A leucine flanked by a loop arginine marks the binding site on this target, an anti-sigma factor antagonist from Oceanospirillales. The binder was an 88-residue helical miniprotein.

Target sequence: MKQGQILDAETDTTYVLRLVGDVRLTLSTTLERCIQKVLAARNYQQVVVDLTDTDGIDSTSLGMLAKLSIHVQETMGFVPLLVYGSEDIHRVLESMGFEGSVYLMLKEDSMTGTSTQAVEALDSNEEEIRERVLEAHRVLMSLNDTNAAAFRDLVCALEQGGC

Starting binder: DSSRISEKIEELRELVKEARELLSKFKSVDDEEDRRKFRRAILEIIADGYAPEEFRFDDDDDDDLVEELEELTEEFTSLVPEYGKFIR

This is the structural model for those sequences.
Amino acid sequence: MKQGQILDAETDTTYVLRLVGDVRLTLSTTLERCIQKVLAARNYQQVVVDLTDTDGIDSTSLGMLAKLSIHVQETMGFVPLLVYGSEDIHRVLESMGFEGSVYLMLKEDSMTGTSTQAVEALDSNEEEIRERVLEAHRVLMSLNDTNAAAFRDLVCALEQGGC
Amino acid sequence: DSSRISEKIEELRELVKEARELLSKFKSVDDEEDRRKFRRAILEIIADGYAPEEFRFDDDDDDDLVEELEELTEEFTSLVPEYGKFIR
């Protein structure tokens, strides 16, 4: 059974975020914690998102990864690396406009060499999760007009005071 | 192909069914903690159903399967505003 899992690793200059299995909303709190580690840091020379063992990833998680990249580019001055293992994942990333400007993308069968550790699972209340969904989709909408059209109705429906 | 379309149809049928059951239960629940649990469960189903990639259909795809998938997709997307009404 491939319930999703989040692992990370840090060296002096590199942060690695590894997502395994089905990455869905139930992992969003744990993923946010990992992203907050990077948001708090100043001195990485490389940030790597490892999706080589990812079977599926939802749009909320993609929006959170886009938020991470925007922060890395704005504060550290480089485009982070994303490594994928399957053409299905690659197609999803391309459909959201990730290639090149959001992440430098590389296909690998697996990543070895860096020992990652499981991140302790966390939870949030419904309101916190809903706000995270909203923020993630607003970030995706900011990437291009296709995403803006695709997610407008979802964002509108989830907003209090909405449409 | 037909196999991928059939799998998506079954997946979406299950999501729509589960979402409708939870929305119905949510309407009848007064306890605020239970209402929060139902809101969360419905939000998770909605997030699962928003696929970032559309199916590509060609002349070889079964017209009946494509039509069924399109109808289910429309039914699923109609659930999003229903959820939105219950959060405000």

All structures were predicted, and each outcome came from comparing computed ratings of the interface, with nothing measured. Every step modified the template, meaning the best design up to that point.

That leucine, target Leu25, initially met Leu43, Glu44 and Ala47 of the binder's second helix. Further along this helix, Tyr50 lay against target Phe151 and Leu154, and Pro52 against target Leu62, Val92 and Met96. The binder's third helix covered target Leu154, Ala157 and Leu158.

## Step 1

Arg36→Tyr/Ile46→Asn/Tyr50→Phe/Arg88→Met scored far below the starting design. Binder Tyr50 lost its hydroxyl, the terminal Arg88 beside target Gln160 lost its charge, and light contacts with target Glu126 and Leu154 were also altered. The variant could not be placed reliably, so the cause remained open.

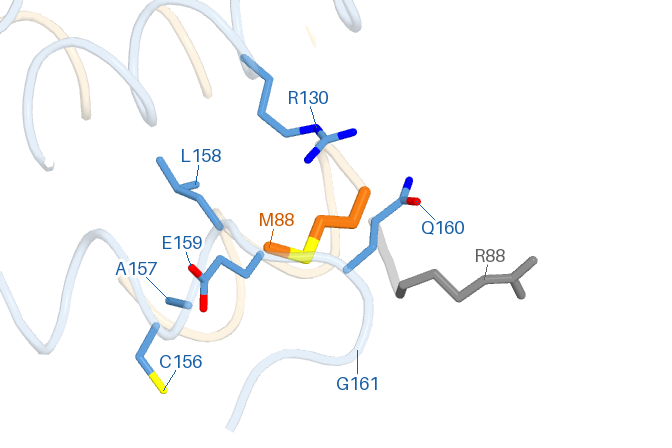
Arg88→Met, overlaid on the earlier pose near target Glu159 and Gln160, with the old side chain gray, the new one orange and target residues blue. In every panel, a dashed line is a polar contact in that particular model; only those that persist from model to model count as bonds in the text.

## Step 2

With Glu44→Arg, predicted affinity was lower. The binder's glutamate had rested against target Leu25, and no dependable arrangement emerged for the arginine. A positive charge may be unwelcome so near target Arg24.

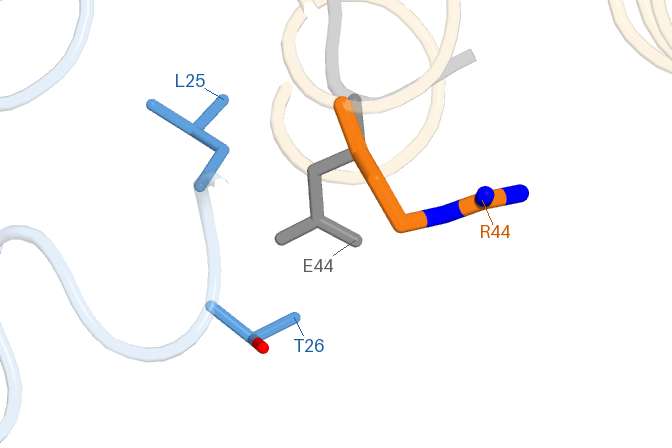
Glu44→Arg beside target Leu25 and Thr26.

## Step 3

Arg39→Met/Arg40→Leu/Tyr50→Arg made the modelled interaction much weaker and left the binder's position uncertain. Both original arginines had touched target Glu126, and binder Arg40 had formed a salt bridge with target Asp123. Placing a charge where the tyrosine had met hydrophobic target Phe151 and Leu154 was plausibly costly, though it was not tested alone.

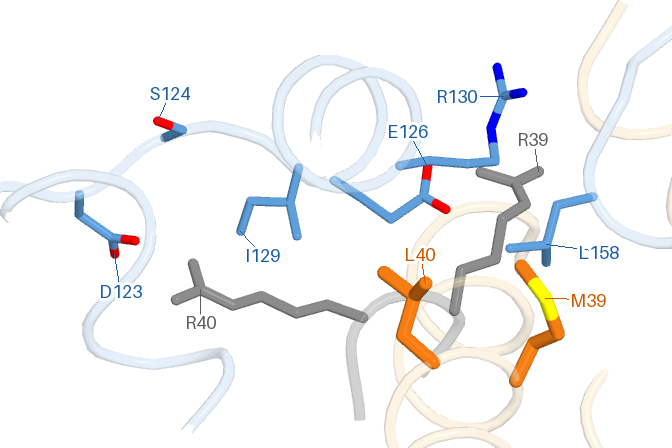
Arg40→Leu and Arg39→Met, overlaid on the earlier pose near target Asp123, Glu126 and Ile129.

## Step 4

After Arg39→Met/Arg40→Asn/Glu44→Leu, predicted affinity was far lower. The binder again gave up positive charges facing target Asp123 and Glu126, along with its glutamate at target Leu25. Without a trustworthy complex, these effects could not be separated.

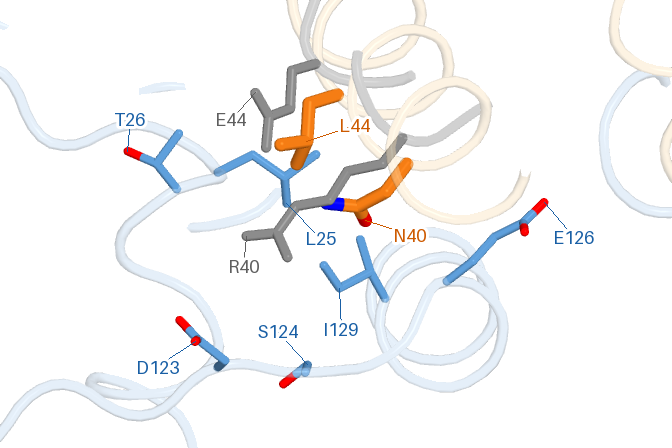
Arg40→Asn and Glu44→Leu with target Leu25, Asp123 and Glu126.

## Step 5

Arg40→Leu/Glu54→Gly/Phe55→Gln scored above the starting design and became the template. Binder Leu40 gave up the salt bridge to target Asp123 and a hydrogen bond to the target's Ser124 backbone, but stayed against its Glu126 and Ile129. Those polar links were evidently dispensable here, and the leucine alone was unlikely to explain step 3.

Binder positions 54 and 55, at the end of the second helix and previously clear of the target, now grazed its Arg91. Binder Arg4 also gained a salt bridge with target Asp88, and binder Pro52 reached target Asp58. No single substitution could be credited.

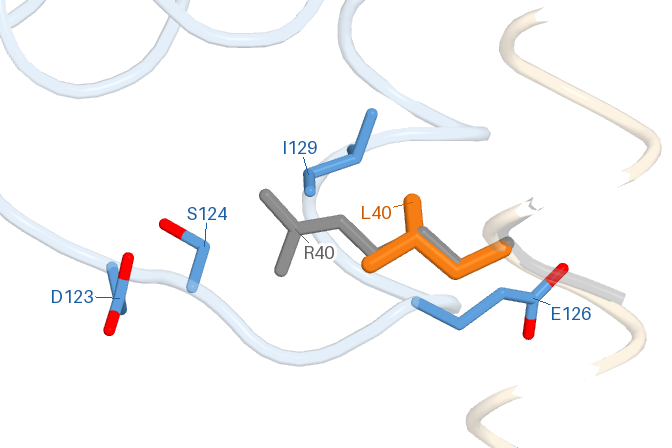
Arg40→Leu among target Asp123, Ser124, Glu126 and Ile129.

## Step 6

Arg4→Trp, in the first helix, strengthened the modelled interaction and was carried forward. The arginine had paired with target Asp88 but also sat near the positive target Arg91. Since the tryptophan made no consistent contact, relief of that repulsion may have outweighed the lost salt bridge.

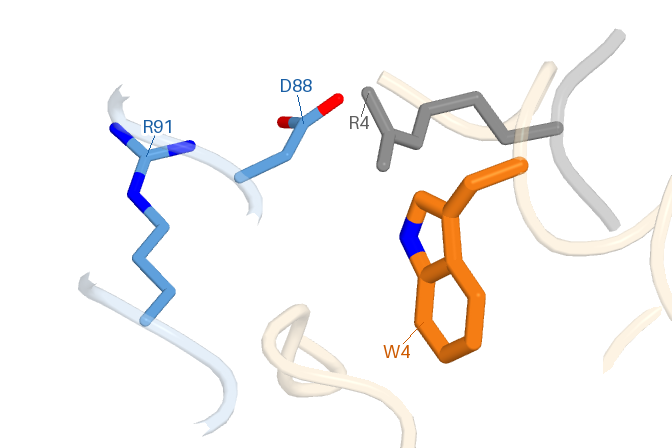
Arg4→Trp with target Asp88 and Arg91.

## Step 7

Leu43→Lys/Ala47→Ser/Tyr50→Arg scored far below the template, with no credible docking. Binder Leu43 had nestled among target Leu25, Ile129, Arg130 and Val133. All three substitutions put polar or charged groups opposite largely hydrophobic surface, where shedding their water would probably bring little in return.

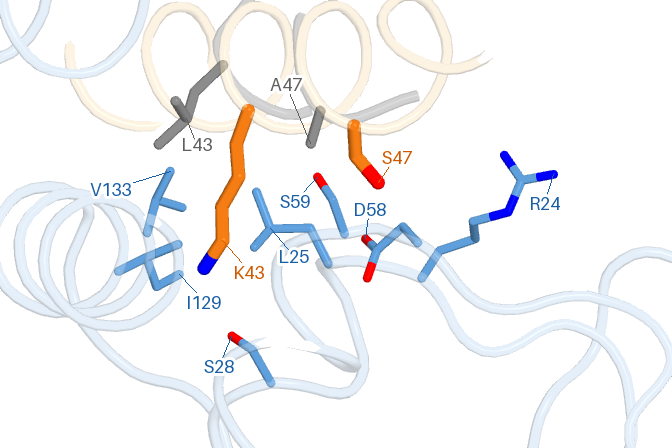
Leu43→Lys and Ala47→Ser, overlaid on the earlier pose near target Leu25, Ile129 and Val133.

## Step 8

For Glu44→Phe/Val80→Thr/Tyr83→Phe, predicted affinity was much lower. Binder Phe44 touched target Leu25 and Thr26, but the third helix lost ground. Its Thr80 kept target Leu154 without reaching Ala157, and its Phe83 retained neither the tyrosine's hydrogen bond to target Glu126 nor the contact with target Leu158. Binder Leu43 also left target Leu25. Together these losses seemed to outweigh new contacts from binder Trp4 and Ile46.

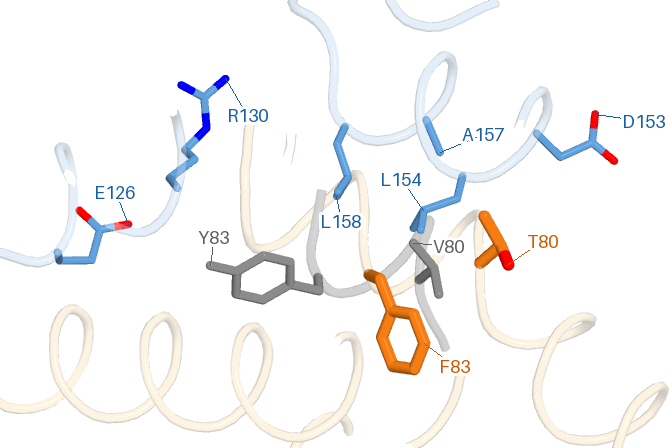
Val80→Thr and Tyr83→Phe with target Glu126, Leu154, Ala157 and Leu158.

## Step 9

Arg39→His/Ala51→Glu/Pro52→Val greatly weakened the modelled interaction, and the binder found no settled position. Its Arg39 had formed a salt bridge with target Glu126, and its Pro52 had fitted against a patch including target Leu62, Val92 and Met96. Besides disturbing these, the step put an acid where binder Ala51 had touched target Asp58, possibly adding repulsion.

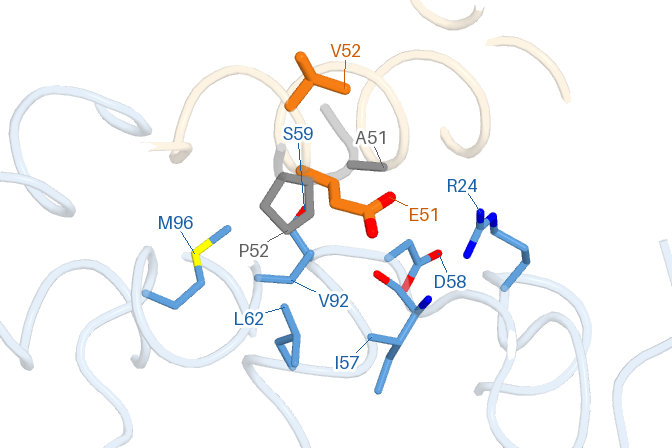
Pro52→Val and Ala51→Glu near target Asp58, Leu62, Val92 and Met96.

## Step 10

Ala47→Val scored below the template. The alanine had touched target Leu25, whereas the valine met target Asp58 and Val133. Binder Ala51 and Pro52 both lost contact with target Asp58, and the proline also left target Ser59. In this setting, the added bulk apparently displaced its neighbours.

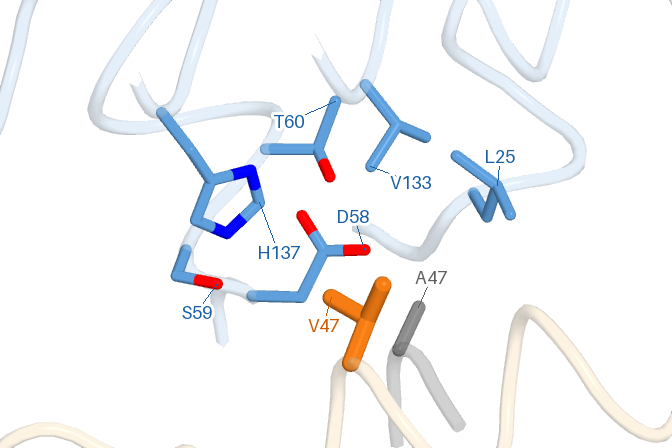
Ala47→Val among target Leu25, Asp58, Ser59 and Val133.

## Step 11

With Arg36→Ala/Leu43→Thr/Tyr50→Val/Tyr83→Gln, the modelled interaction was far weaker and its geometry unresolved. Binder Arg36 had only brushed the target, but the other three residues had covered hydrophobic groups including target Leu25, Phe151 and Leu158. Smaller or more polar replacements probably covered that surface poorly.

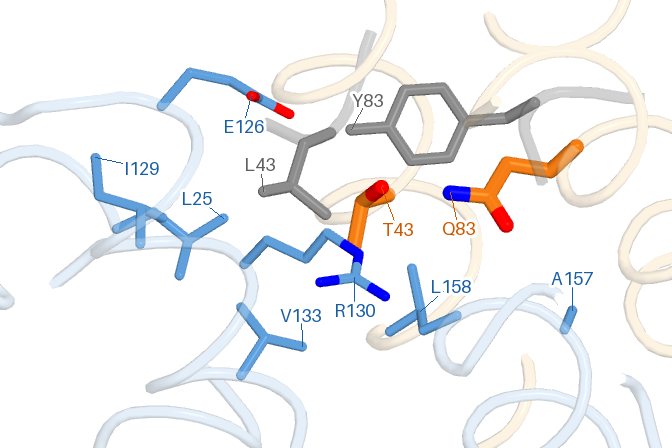
Leu43→Thr and Tyr83→Gln with target Leu25, Glu126, Val133 and Leu158.

## Step 12

Leu43→Met/Ala47→Arg/Gly84→Thr/Arg88→Lys lowered predicted affinity sharply, and no reliable complex was found. Arginine may have been too large for the alanine's space beside target Leu25. Lysine also offers fewer hydrogen-bond donors than binder Arg88, which had engaged the target backbone at Cys156, Ala157, Glu159 and Gln160. Neither explanation was isolated.

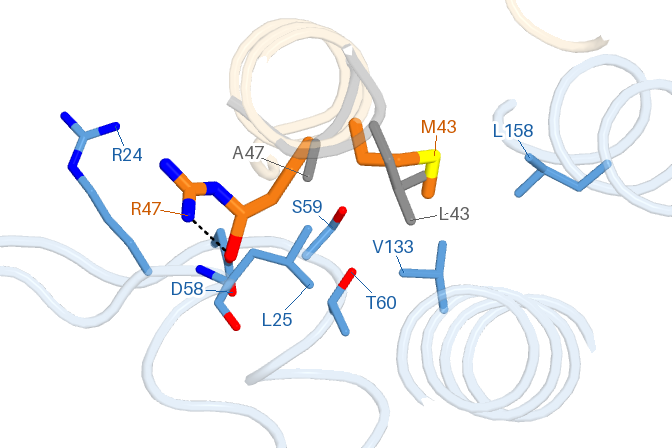
Ala47→Arg and Leu43→Met near target Leu25, Asp58 and Val133.

## Step 13

Arg88→Val put the design far below the template. The valine only skimmed target Gln160 and Gly161, and the arginine's hydrogen bonds to the target backbone were gone. Carbonyls exposed at the end of a helix suit a positive donor, so this terminal residue probably served as an anchor. A new contact between binder Leu43 and target Leu158 did not compensate.

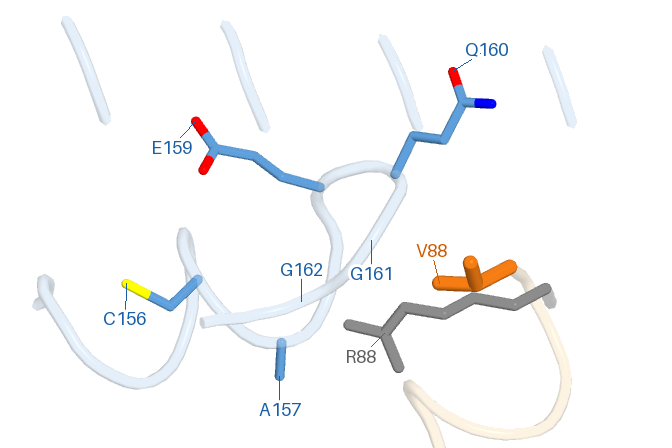
Arg88→Val beside target Cys156, Ala157, Glu159 and Gln160.

## Step 14

After Ala51→Thr, the modelled interaction was much weaker. The alanine had sat against target Asp58, while the threonine held no lasting contact. Binder Pro52 lost target Ser59, and binder Arg88 lost its hydrogen bond to target Glu159. This suggested that the position had little room for a branched side chain.

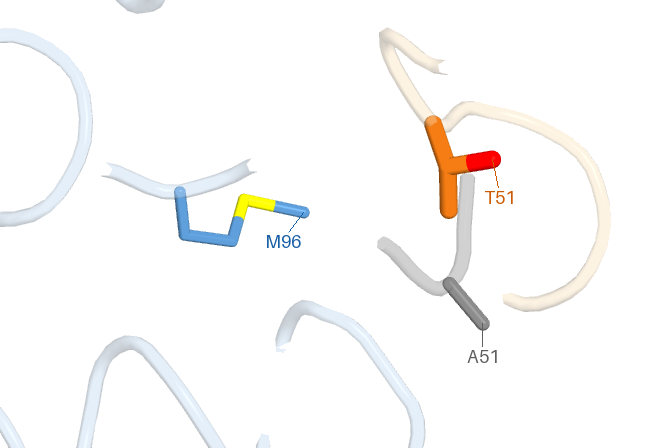
Ala51→Thr near target Met96, with the old binder overlaid on the new pose.

## Step 15

Ser24→Ala/Ala47→Val/Glu53→Val gave higher predicted affinity and became the template. The binder shifted, and its Val47 now met target Asp58 while hydrogen bonding through its backbone to target Ser59. Binder Trp4 reached target Arg91, and binder Ala51 reached target Val92. The binder's Leu43 exchanged target Ile129 and Arg130 for Leu158.

The same valine had scored below the template in step 10, so its effect appeared to depend on the accompanying substitutions. Neither binder Ala24 nor Val53 held a target contact, which left their contribution unexplained.

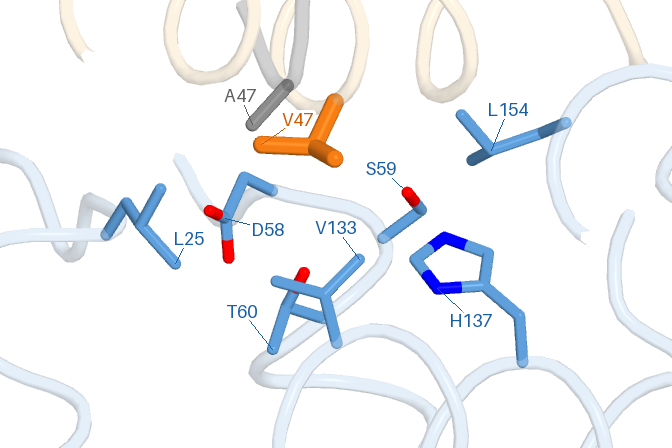
Ala47→Val with target Leu25, Asp58, Ser59 and His137.

## Step 16

Gly84→Leu, in the third helix, scored far below the template. Like the glycine, the leucine made only glancing contact around target Ala157, but the binder moved. Its Val47 lost target Asp58 and the backbone-to-backbone bond with Ser59, and its Leu43 lost target Val133. Binder Arg36 and Arg39 gained contacts, but the bulk seemed to have levered the central helix out of place.

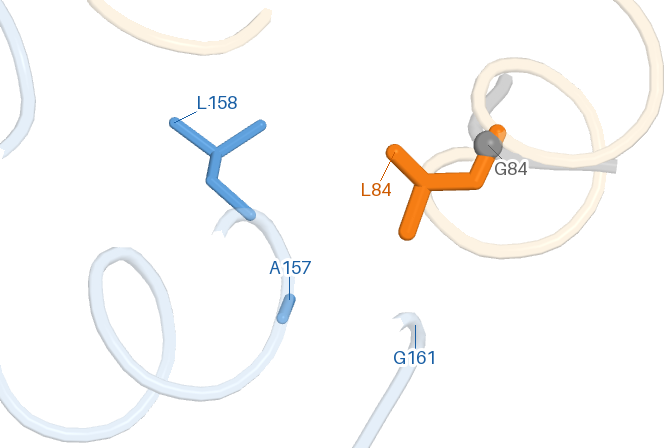
Gly84→Leu near target Ala157 and Leu158, with the old binder overlaid on the new pose.

## Step 17

With Trp4→Met/Glu44→Asp/Asp48→Ala/Thr77→Leu, the modelled interaction grew stronger, and all four were kept. Binder Asp44 took over the salt bridge to target Arg24 from position 48 and hydrogen bonded to the backbone of target Leu25. Binder Ala48 rested against target Arg24 without repelling target Asp58, although the new Asp44 lay near that acid too.

Binder Met4 preserved the contact with target Arg91, binder Val47 gained target His137, and binder Leu77 stayed clear of the interface. The repositioned acid was a plausible source of the gain, but was not isolated.

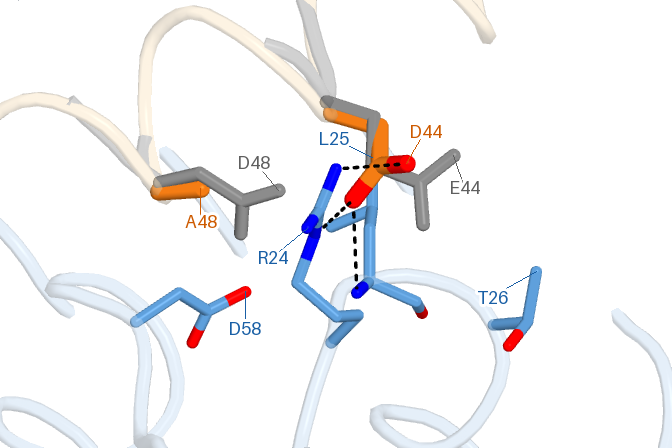
Glu44→Asp and Asp48→Ala with target Arg24, Leu25 and Asp58.

## The resulting design

The step 17 design was the best overall and scored far above the start. Its net changes were Arg4→Met/Ser24→Ala/Arg40→Leu/Glu44→Asp/Ala47→Val/Asp48→Ala/Glu53→Val/Glu54→Gly/Phe55→Gln/Thr77→Leu, and its interface was predicted with confidence.

Final binder: DSSMISEKIEELRELVKEARELLAKFKSVDDEEDRRKFRLAILDIIVAGYAPVGQRFDDDDDDDLVEELEELTEEFLSLVPEYGKFIR

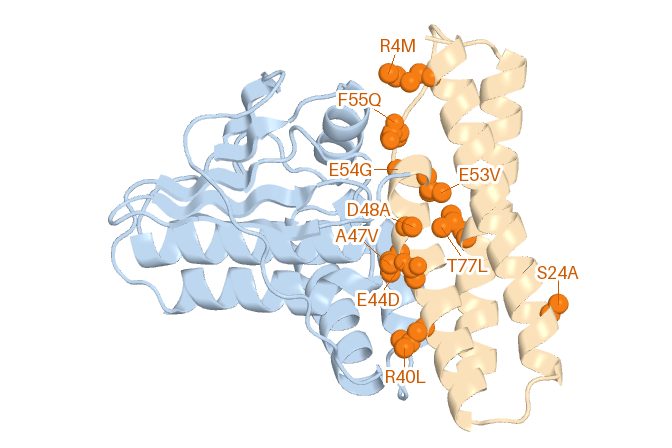
The final complex, with the target pale blue, the binder pale orange and side chains that differ from the start as orange spheres.

## What the predictions favored

The predictions favored a largely hydrophobic face on the binder's second helix: Leu40 at target Ile129, Leu43 among target Leu25, Val133 and Leu158, and Tyr50 over target Phe151 and Leu154. Binder Val80 extended this coverage from the third helix. Every variant that altered binder positions 43, 50, 52, 80 or 83 scored far lower, though always alongside other substitutions, and Pro52 and Tyr83 were not among the final steady contacts.

Around that face, the favored charges had specific partners. Binder Asp44 paired with target Arg24, binder Arg39 with target Glu126, and binder Lys8 with target Asp88. Binder Arg88, finally hydrogen bonded to the backbone of target Cys156, had the clearest individual support. Opposite target Arg91, an uncharged side chain at binder position 4 was preferred to arginine.

The predictions argued against polar or charged replacements on the hydrophobic face, arginine at binder position 44, and added bulk at binder Ala51 or Gly84. Valine at binder position 47 was favored only with accompanying substitutions, in a shifted pose that let its backbone meet target Ser59.